The starting design was an antibody Fv modelled against an acyl carrier protein from Myxococcota. Structures and changes in binding reported here were all predicted, and none was measured.

Target sequence: MTREEFQANIIQYLATQASLPEGWSCGPKENLFDLGVLESFDLPRLVAHIERMLDRRADLKSRRSEVFFTLDTMYEAFVGASKEGSCAP

Starting design: VH: EVQLVESGGGLVQPGGSLRLSCAASGFTFSSNPMTWVRQAPGKGLEWVSVILDPSNINYADSVKGRFTISRHNSKNTLFLQMNSLRAEDTAVYYCARPGSGRQPDVWGQGTTVTVSS VL: DIQMTQSPSSLSASVGDRVTITCRASQSIDIFLNWYQQKPGKAPKLLIFAAKRRQTGAPSRFSGSGSGTDFTLTISSLQPEDFATYYCQQLDLYLRSTFGQGTKLEIK

Modelled complex:
Amino acid sequence: MTREEFQANIIQYLATQASLPEGWSCGPKENLFDLGVLESFDLPRLVAHIERMLDRRADLKSRRSEVFFTLDTMYEAFVGASKEGSCAP
Amino acid sequence: EVQLVESGGGLVQPGGSLRLSCAASGFTFSSNPMTWVRQAPGKGLEWVSVILDPSNINYADSVKGRFTISRHNSKNTLFLQMNSLRAEDTAVYYCARPGSGRQPDVWGQGTTVTVSS
Amino acid sequence: DIQMTQSPSSLSASVGDRVTITCRASQSIDIFLNWYQQKPGKAPKLLIFAAKRRQTGAPSRFSGSGSGTDFTLTISSLQPEDFATYYCQQLDLYLRSTFGQGTKLEIK
């Protein structure tokens, strides 16, 4: 899954779940918590969504919430880590 | 108007059981996470449990294995089943809808549980 | 569980003073720190979430700062109605939570 495909999917998910205006988008380095589109109680369902999108269990290294701050940090954590050839999930 | 009302508190002996209820009104109950927070007499707040949905439930270590949180969304009701009660479970129990940037927190008035021989 | 330690346990201050209350986490909790106010005989009320964001209806004199392990609640000009106990609360990725032990603020 490309960076663009992953991030577009997340943008669509966030827009739907937070009832944001049609056509809403954000930059890949914008902090989603500062924007108010993501909050702590959203994270379990977001993780479940990502696992369905990637058809695999997510390996949440360190379990730090910083993973979810931006579209870029999510891509690196959920997709970029797989590309490094790390341990099996 | 948004409201939470707890019930089911009372006096119970150690080892006993008690079931707390929390009736919700004025908001879409099924779409909201719900929590139980307790406060022993003269003490601080202690988080007890949270339920988002059946797959997203968690408990404080002090109550895990003894307490069960549940919800009945069609009846707008949150529950806390408390088993194997101990003296240290004596507290006022609040149900709450957590606050966020999208909506304020809402708390009930609390229901008192006293565990005493 | 993550331990949350508040300082001070209590303080007295005068109307108009700037008051600072701190909260330290036993490990990094990033920005996922809330501040609550509880008046005697009442349920708590959320003032600040995500370390620095004010809840709707919270007076602008309340502000939060910090990230990682060290967090601060500041009241810029203390008012008589700010007499209360203040609690910090952390919330993790799996919705587990811990409160600090509280800070009692008394107004002279």

Numbering runs sequentially along each chain, without an antibody scheme. The light chain covered a hydrophobic surface, with Ile31 and Phe32 against target Phe33 and Phe69, Leu93 against target Leu43 and Phe68, and Leu95 against target Phe41 and Pro44. Heavy Pro33 and Pro98 also met target Phe41. Salt bridges joined heavy Arg102 to target Glu39 and Asp42, heavy Asp53 to target Arg45, and light Lys52 to target Asp34.

## Trial 1

Heavy p.Arg102Lys with light p.Leu93Ile left predicted binding about the same. The lysine lacked the arginine's salt bridges to target Glu39 and Asp42, while the isoleucine kept target Leu43 and Phe68 and exchanged Arg63 for Leu60. The start remained the working design.

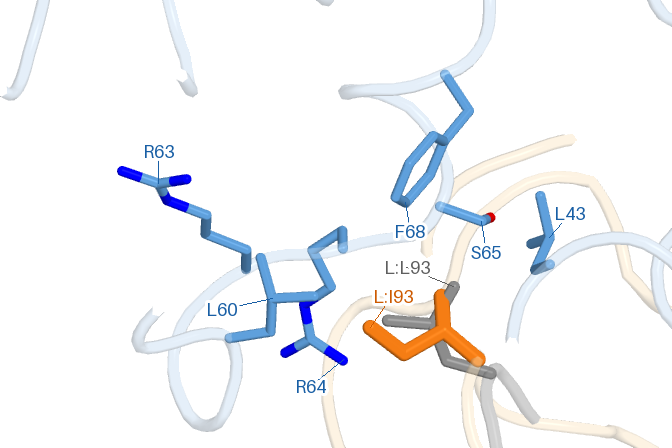
Light p.Leu93Ile is shown near target Leu43, Leu60 and Phe68, with the old side chain gray, the new one orange and target residues blue. Here and below, any dashes link polar atoms that lie close in one sampled model; the text goes by what most predictions agree on, which may be fewer bonds.

## Trial 2

With light p.Phe32His and p.Arg53Asp, predicted binding was much weaker. The variant could not be placed reliably. Histidine may have suited target Phe33 and Phe69 less than a nonpolar ring did, and an aspartate side chain could not donate arginine's hydrogen bond to the target Phe33 backbone.

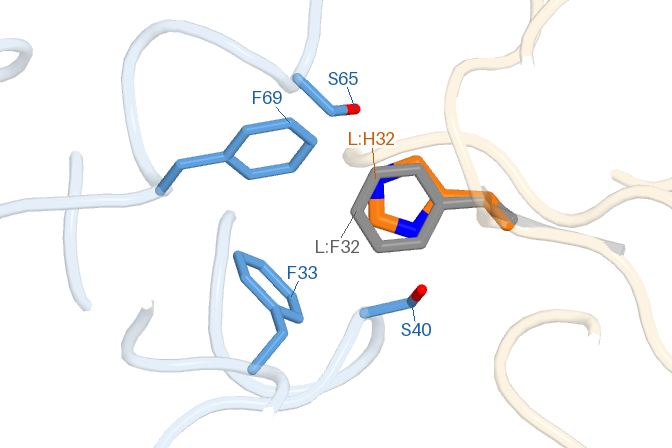
Light p.Phe32His is overlaid on the earlier pose beside target Phe33, Ser40, Ser65 and Phe69.

## Trial 3

Heavy p.Gly101Pro and light p.Leu95Phe made little difference to predicted binding. Proline, which has no backbone amide hydrogen, rested against target Glu39 and Asp42 without glycine's hydrogen bond to Glu39. Phenylalanine kept target Pro44 but traded Phe41 for Arg45. The pose shifted, with gains and losses that perhaps balanced, and neither replacement was kept.

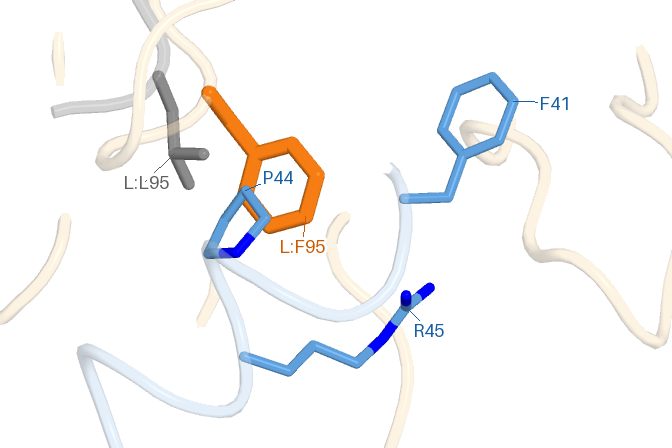
Light p.Leu95Phe is shown with target Phe41, Pro44 and Arg45, the old binder overlaid on the new pose.

## Trial 4

Predicted binding held steady after heavy p.Ser31Val and light p.Asp30Tyr. The valine made a backbone hydrogen bond to target Arg45. Tyrosine reached target Phe33 and Phe69, removing both a charge clash and a hydrogen bond at target Glu66. Salt bridges to target Arg45 and Glu39 were lost elsewhere, and the pair was set aside.

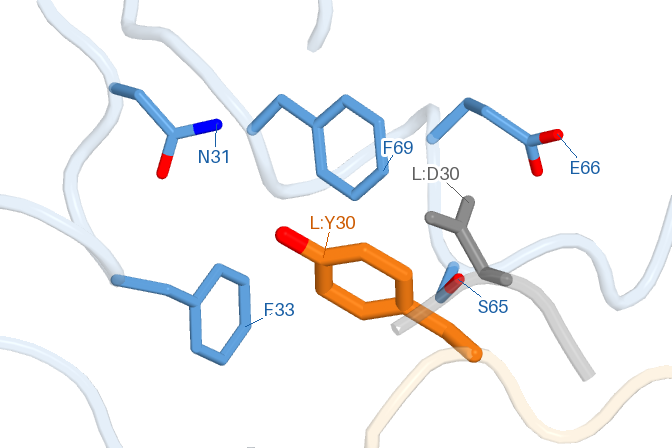
Light p.Asp30Tyr is shown near target Phe33, Glu66 and Phe69.

## Trial 5

Heavy p.Ser100Gly with light p.Leu93Ile gave stronger predicted binding and became the working design. Glycine gave up serine's hydrogen bond to target Glu39. Isoleucine left target Arg63 and Ser65 for a wholly hydrophobic set of neighbours, Leu43, Leu60 and Phe68. That fit may have helped, but the same replacement had brought no net gain in trial 1, so the credit remained uncertain.

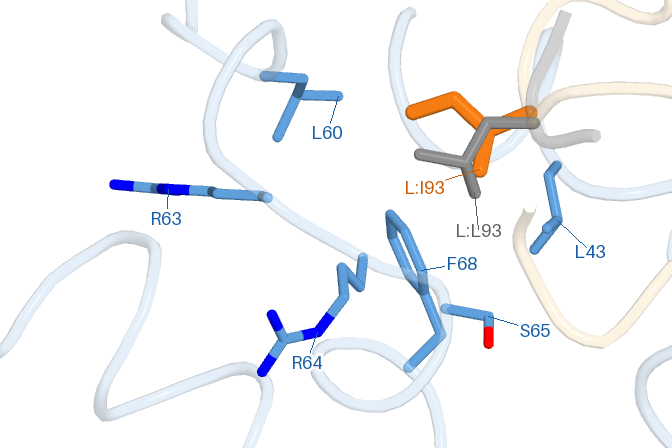
Light p.Leu93Ile is shown among target Leu43, Leu60, Arg63, Ser65 and Phe68.

## Trial 6

Heavy p.Ser31Asp and p.Gly100Ser produced no appreciable change in predicted binding. The hydrogen bond from heavy position 100 to target Glu39 returned, while heavy position 31 lost the backbone hydrogen bond to target Arg45 that it had in the working design. The effects may have cancelled or both been small. Neither replacement was retained.

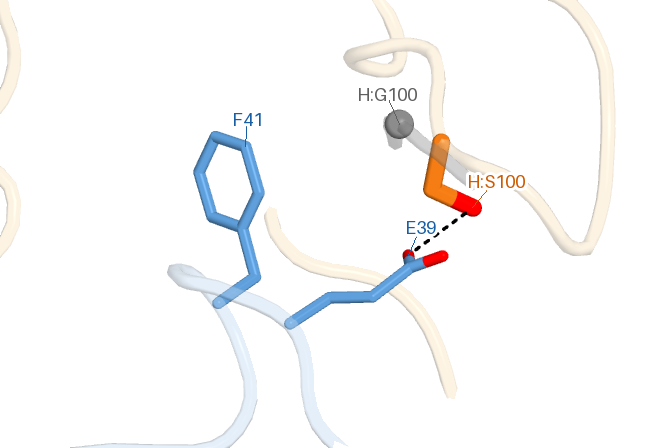
Heavy p.Gly100Ser is shown beside target Glu39 and Phe41.

## Trial 7

Predicted binding was weaker with heavy p.Gly101Ile and light p.Phe49Ala. Isoleucine added contact with target Gly36 and a backbone hydrogen bond to Glu39, and alanine lost only a glancing contact with target Glu39. These contacts did not explain the decline.

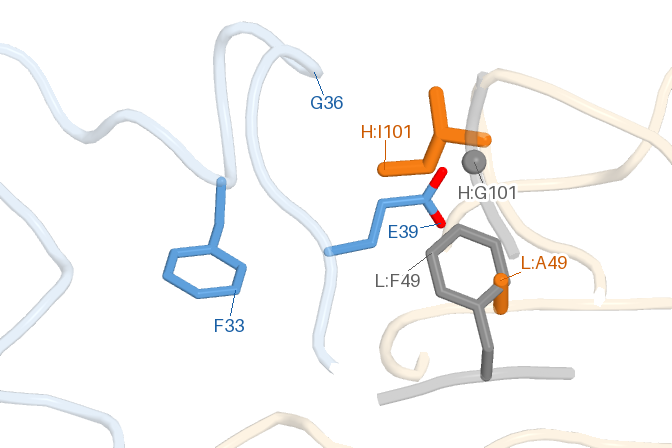
Heavy p.Gly101Ile and light p.Phe49Ala are shown with target Phe33, Gly36 and Glu39.

## Trial 8

Combining heavy p.Gly100Arg and p.Arg102His made predicted binding far weaker. The new arginine took over the salt bridge to target Asp42, but histidine made no lasting contact where heavy Arg102 had also lain against target Phe41. Supplying the charge from another position was apparently not enough.

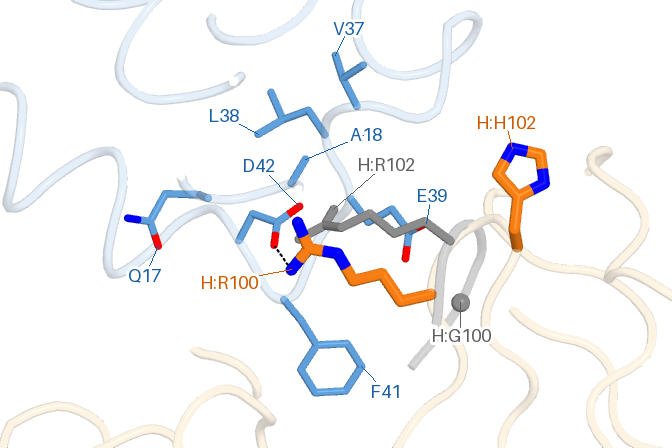
Heavy p.Arg102His and p.Gly100Arg are shown near target Glu39, Phe41 and Asp42.

## Trial 9

Light p.Phe32Ile and p.Tyr94Asn led to weaker predicted binding. Isoleucine kept target Ser40 and Ser65 but lost the ring's contacts with Phe33 and Leu43. Asparagine gave up tyrosine's faint contacts with target Pro44, Val47 and Leu60. Reduced hydrophobic coverage was a plausible cause.

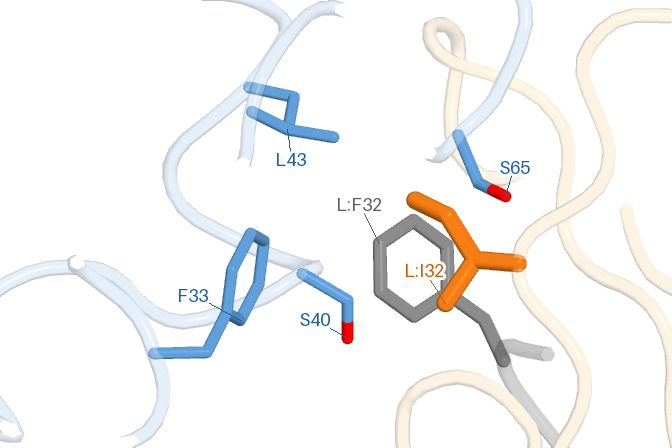
Light p.Phe32Ile is shown with target Phe33, Ser40, Leu43 and Ser65.

## Trial 10

After heavy p.Gly99Ala and light p.Leu95Val, predicted binding was much weaker. No dependable model of the complex emerged. Both original residues had bordered target Phe41, so alanine may have crowded the loop, or the shorter valine may have fallen short of target Phe41 and Pro44.

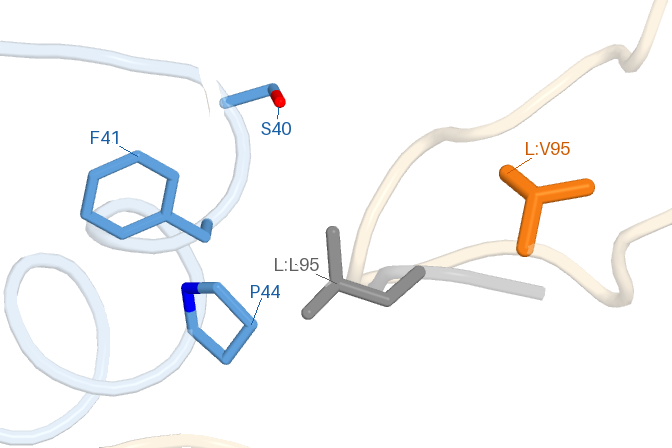
Light p.Leu95Val is overlaid on the earlier pose near target Ser40, Phe41 and Pro44.

## Trial 11

Predicted binding was stronger with heavy p.Asp53Asn and light p.Asp30Ser, and both entered the working design. Heavy position 53 had no stable contact before or after. Light Ser30 gave up aspartate's hydrogen bonds to target Ser65 and only grazed Glu66 and Phe69. Elsewhere, light Asp92 gained a salt bridge to target Arg63, and light Phe32 exchanged target Ser40 and Leu43 for Phe69. Less negative charge near target Glu66 may have helped, though neither replacement was tested alone.

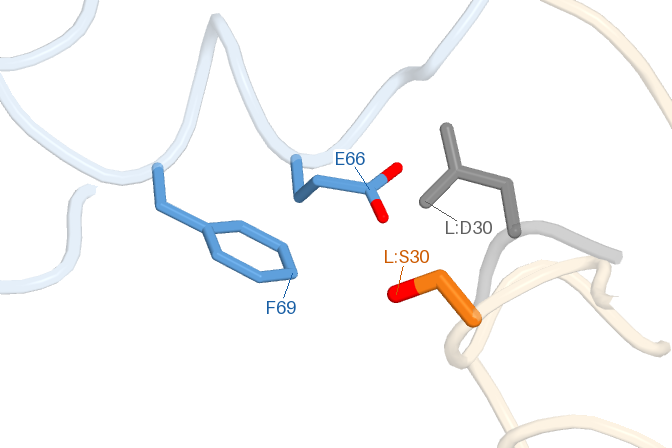
Light p.Asp30Ser is shown beside target Glu66 and Phe69, the old binder overlaid on the new pose.

## Trial 12

Heavy p.Gly100Glu together with light p.Phe32Ser gave weaker predicted binding. Glutamate formed hydrogen bonds with target Ser40 but brought its negative charge close to Glu39. Serine lost the ring's contacts with target Phe33 and Phe69. Either repulsion or lost aromatic packing could have outweighed the new bonds.

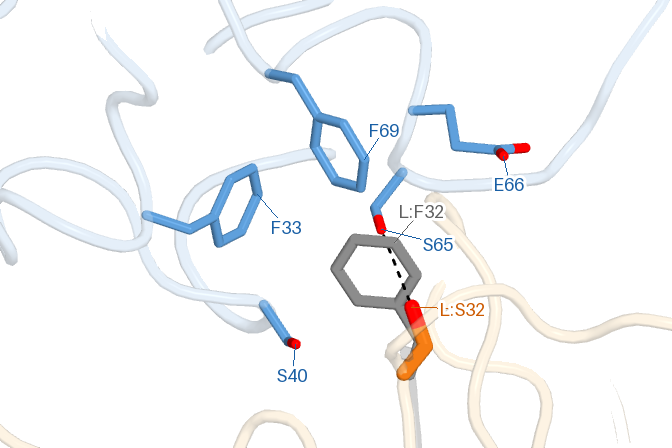
Light p.Phe32Ser is shown near target Phe33, Ser65 and Phe69.

## Trial 13

Heavy p.Pro54Val and light p.Arg53Lys made predicted binding stronger and were carried forward. Neither proline nor valine held a target contact, and lysine preserved arginine's hydrogen bond to the target Phe33 backbone and its salt bridge with Glu39. Light Phe49 settled against target Glu39, but otherwise the contacts offered little explanation.

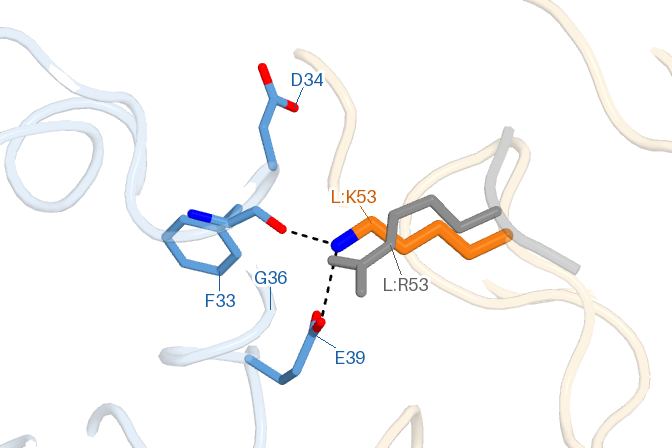
Light p.Arg53Lys is shown with target Phe33, Asp34, Gly36 and Glu39.

## Trial 14

With heavy p.Gly99Arg and light p.Tyr94Asp, predicted binding became far weaker. The new arginine met target Phe41 and formed a salt bridge with Glu39, while heavy Arg102 lost target Phe41 and Asp42, suggesting that the arginines competed for space. Aspartate only brushed target Leu60 and Lys61, and probably suited tyrosine's largely nonpolar surroundings poorly.

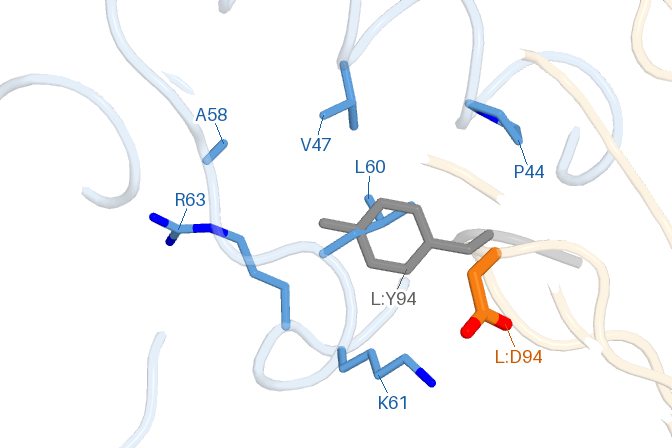
Light p.Tyr94Asp is shown near target Pro44, Val47, Leu60 and Lys61.

## Trial 15

Heavy p.Gln103Met and light p.Ile93Met resulted in weaker predicted binding. Heavy position 103 stayed against target Phe41, but light Met93 lost isoleucine's contacts with target Leu60 and Phe68. A branched side chain may have fitted that patch better than a long, flexible one.

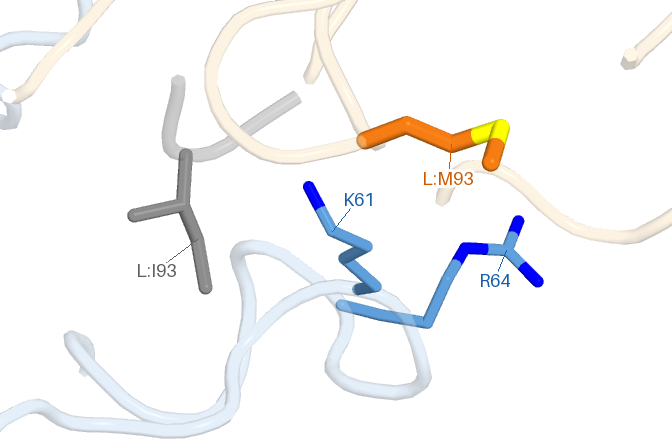
Light p.Ile93Met is shown beside target Lys61 and Arg64, the old binder overlaid on the new pose.

## Final design

The working design from trial 13 was the best overall, with a confidently modelled interface and much stronger predicted binding than the start. It carried heavy p.Asp53Asn, p.Pro54Val and p.Ser100Gly, and light p.Asp30Ser, p.Arg53Lys and p.Leu93Ile.

Final sequence: VH: EVQLVESGGGLVQPGGSLRLSCAASGFTFSSNPMTWVRQAPGKGLEWVSVILNVSNINYADSVKGRFTISRHNSKNTLFLQMNSLRAEDTAVYYCARPGGGRQPDVWGQGTTVTVSS VL: DIQMTQSPSSLSASVGDRVTITCRASQSISIFLNWYQQKPGKAPKLLIFAAKKRQTGAPSRFSGSGSGTDFTLTISSLQPEDFATYYCQQLDIYLRSTFGQGTKLEIK

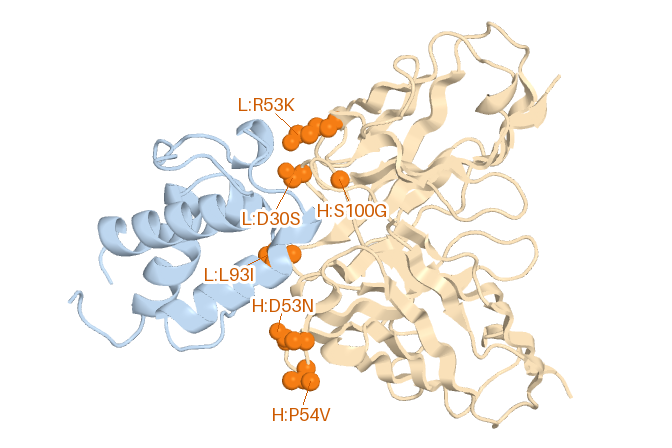
The final complex is shown with the target pale blue, the binder pale orange and side chains that differ from the start as orange spheres.

## What the predictions favored

Every replacement came with a partner, so preferences at single positions were inferred. The predictions favored hydrophobic coverage by the light chain: phenylalanine at 32 against target Phe33 and Phe69, a branched aliphatic residue at 93 against target Leu60 and Phe68, and leucine at 95 against target Phe41 and Pro44, with phenylalanine tolerated there.

Near the target's acidic residues, they favored lysine or arginine at light 53 for target Glu39, and a neutral serine at light 30 beside target Glu66. Heavy Arg102 spanned target Asp42 and Phe41, although lysine was tolerated there in an early variant. Heavy Ser31, Leu52 and Gln103 completed the contacts along target Phe41, Pro44 and Arg45.

The predictions disfavored variants that removed light Phe32, enlarged heavy Gly99, put small polar residues at light 94, or added an acid at light 53 or heavy 100. A new hydrogen bond or salt bridge did not by itself signal stronger predicted binding, particularly when existing hydrophobic contacts were lost.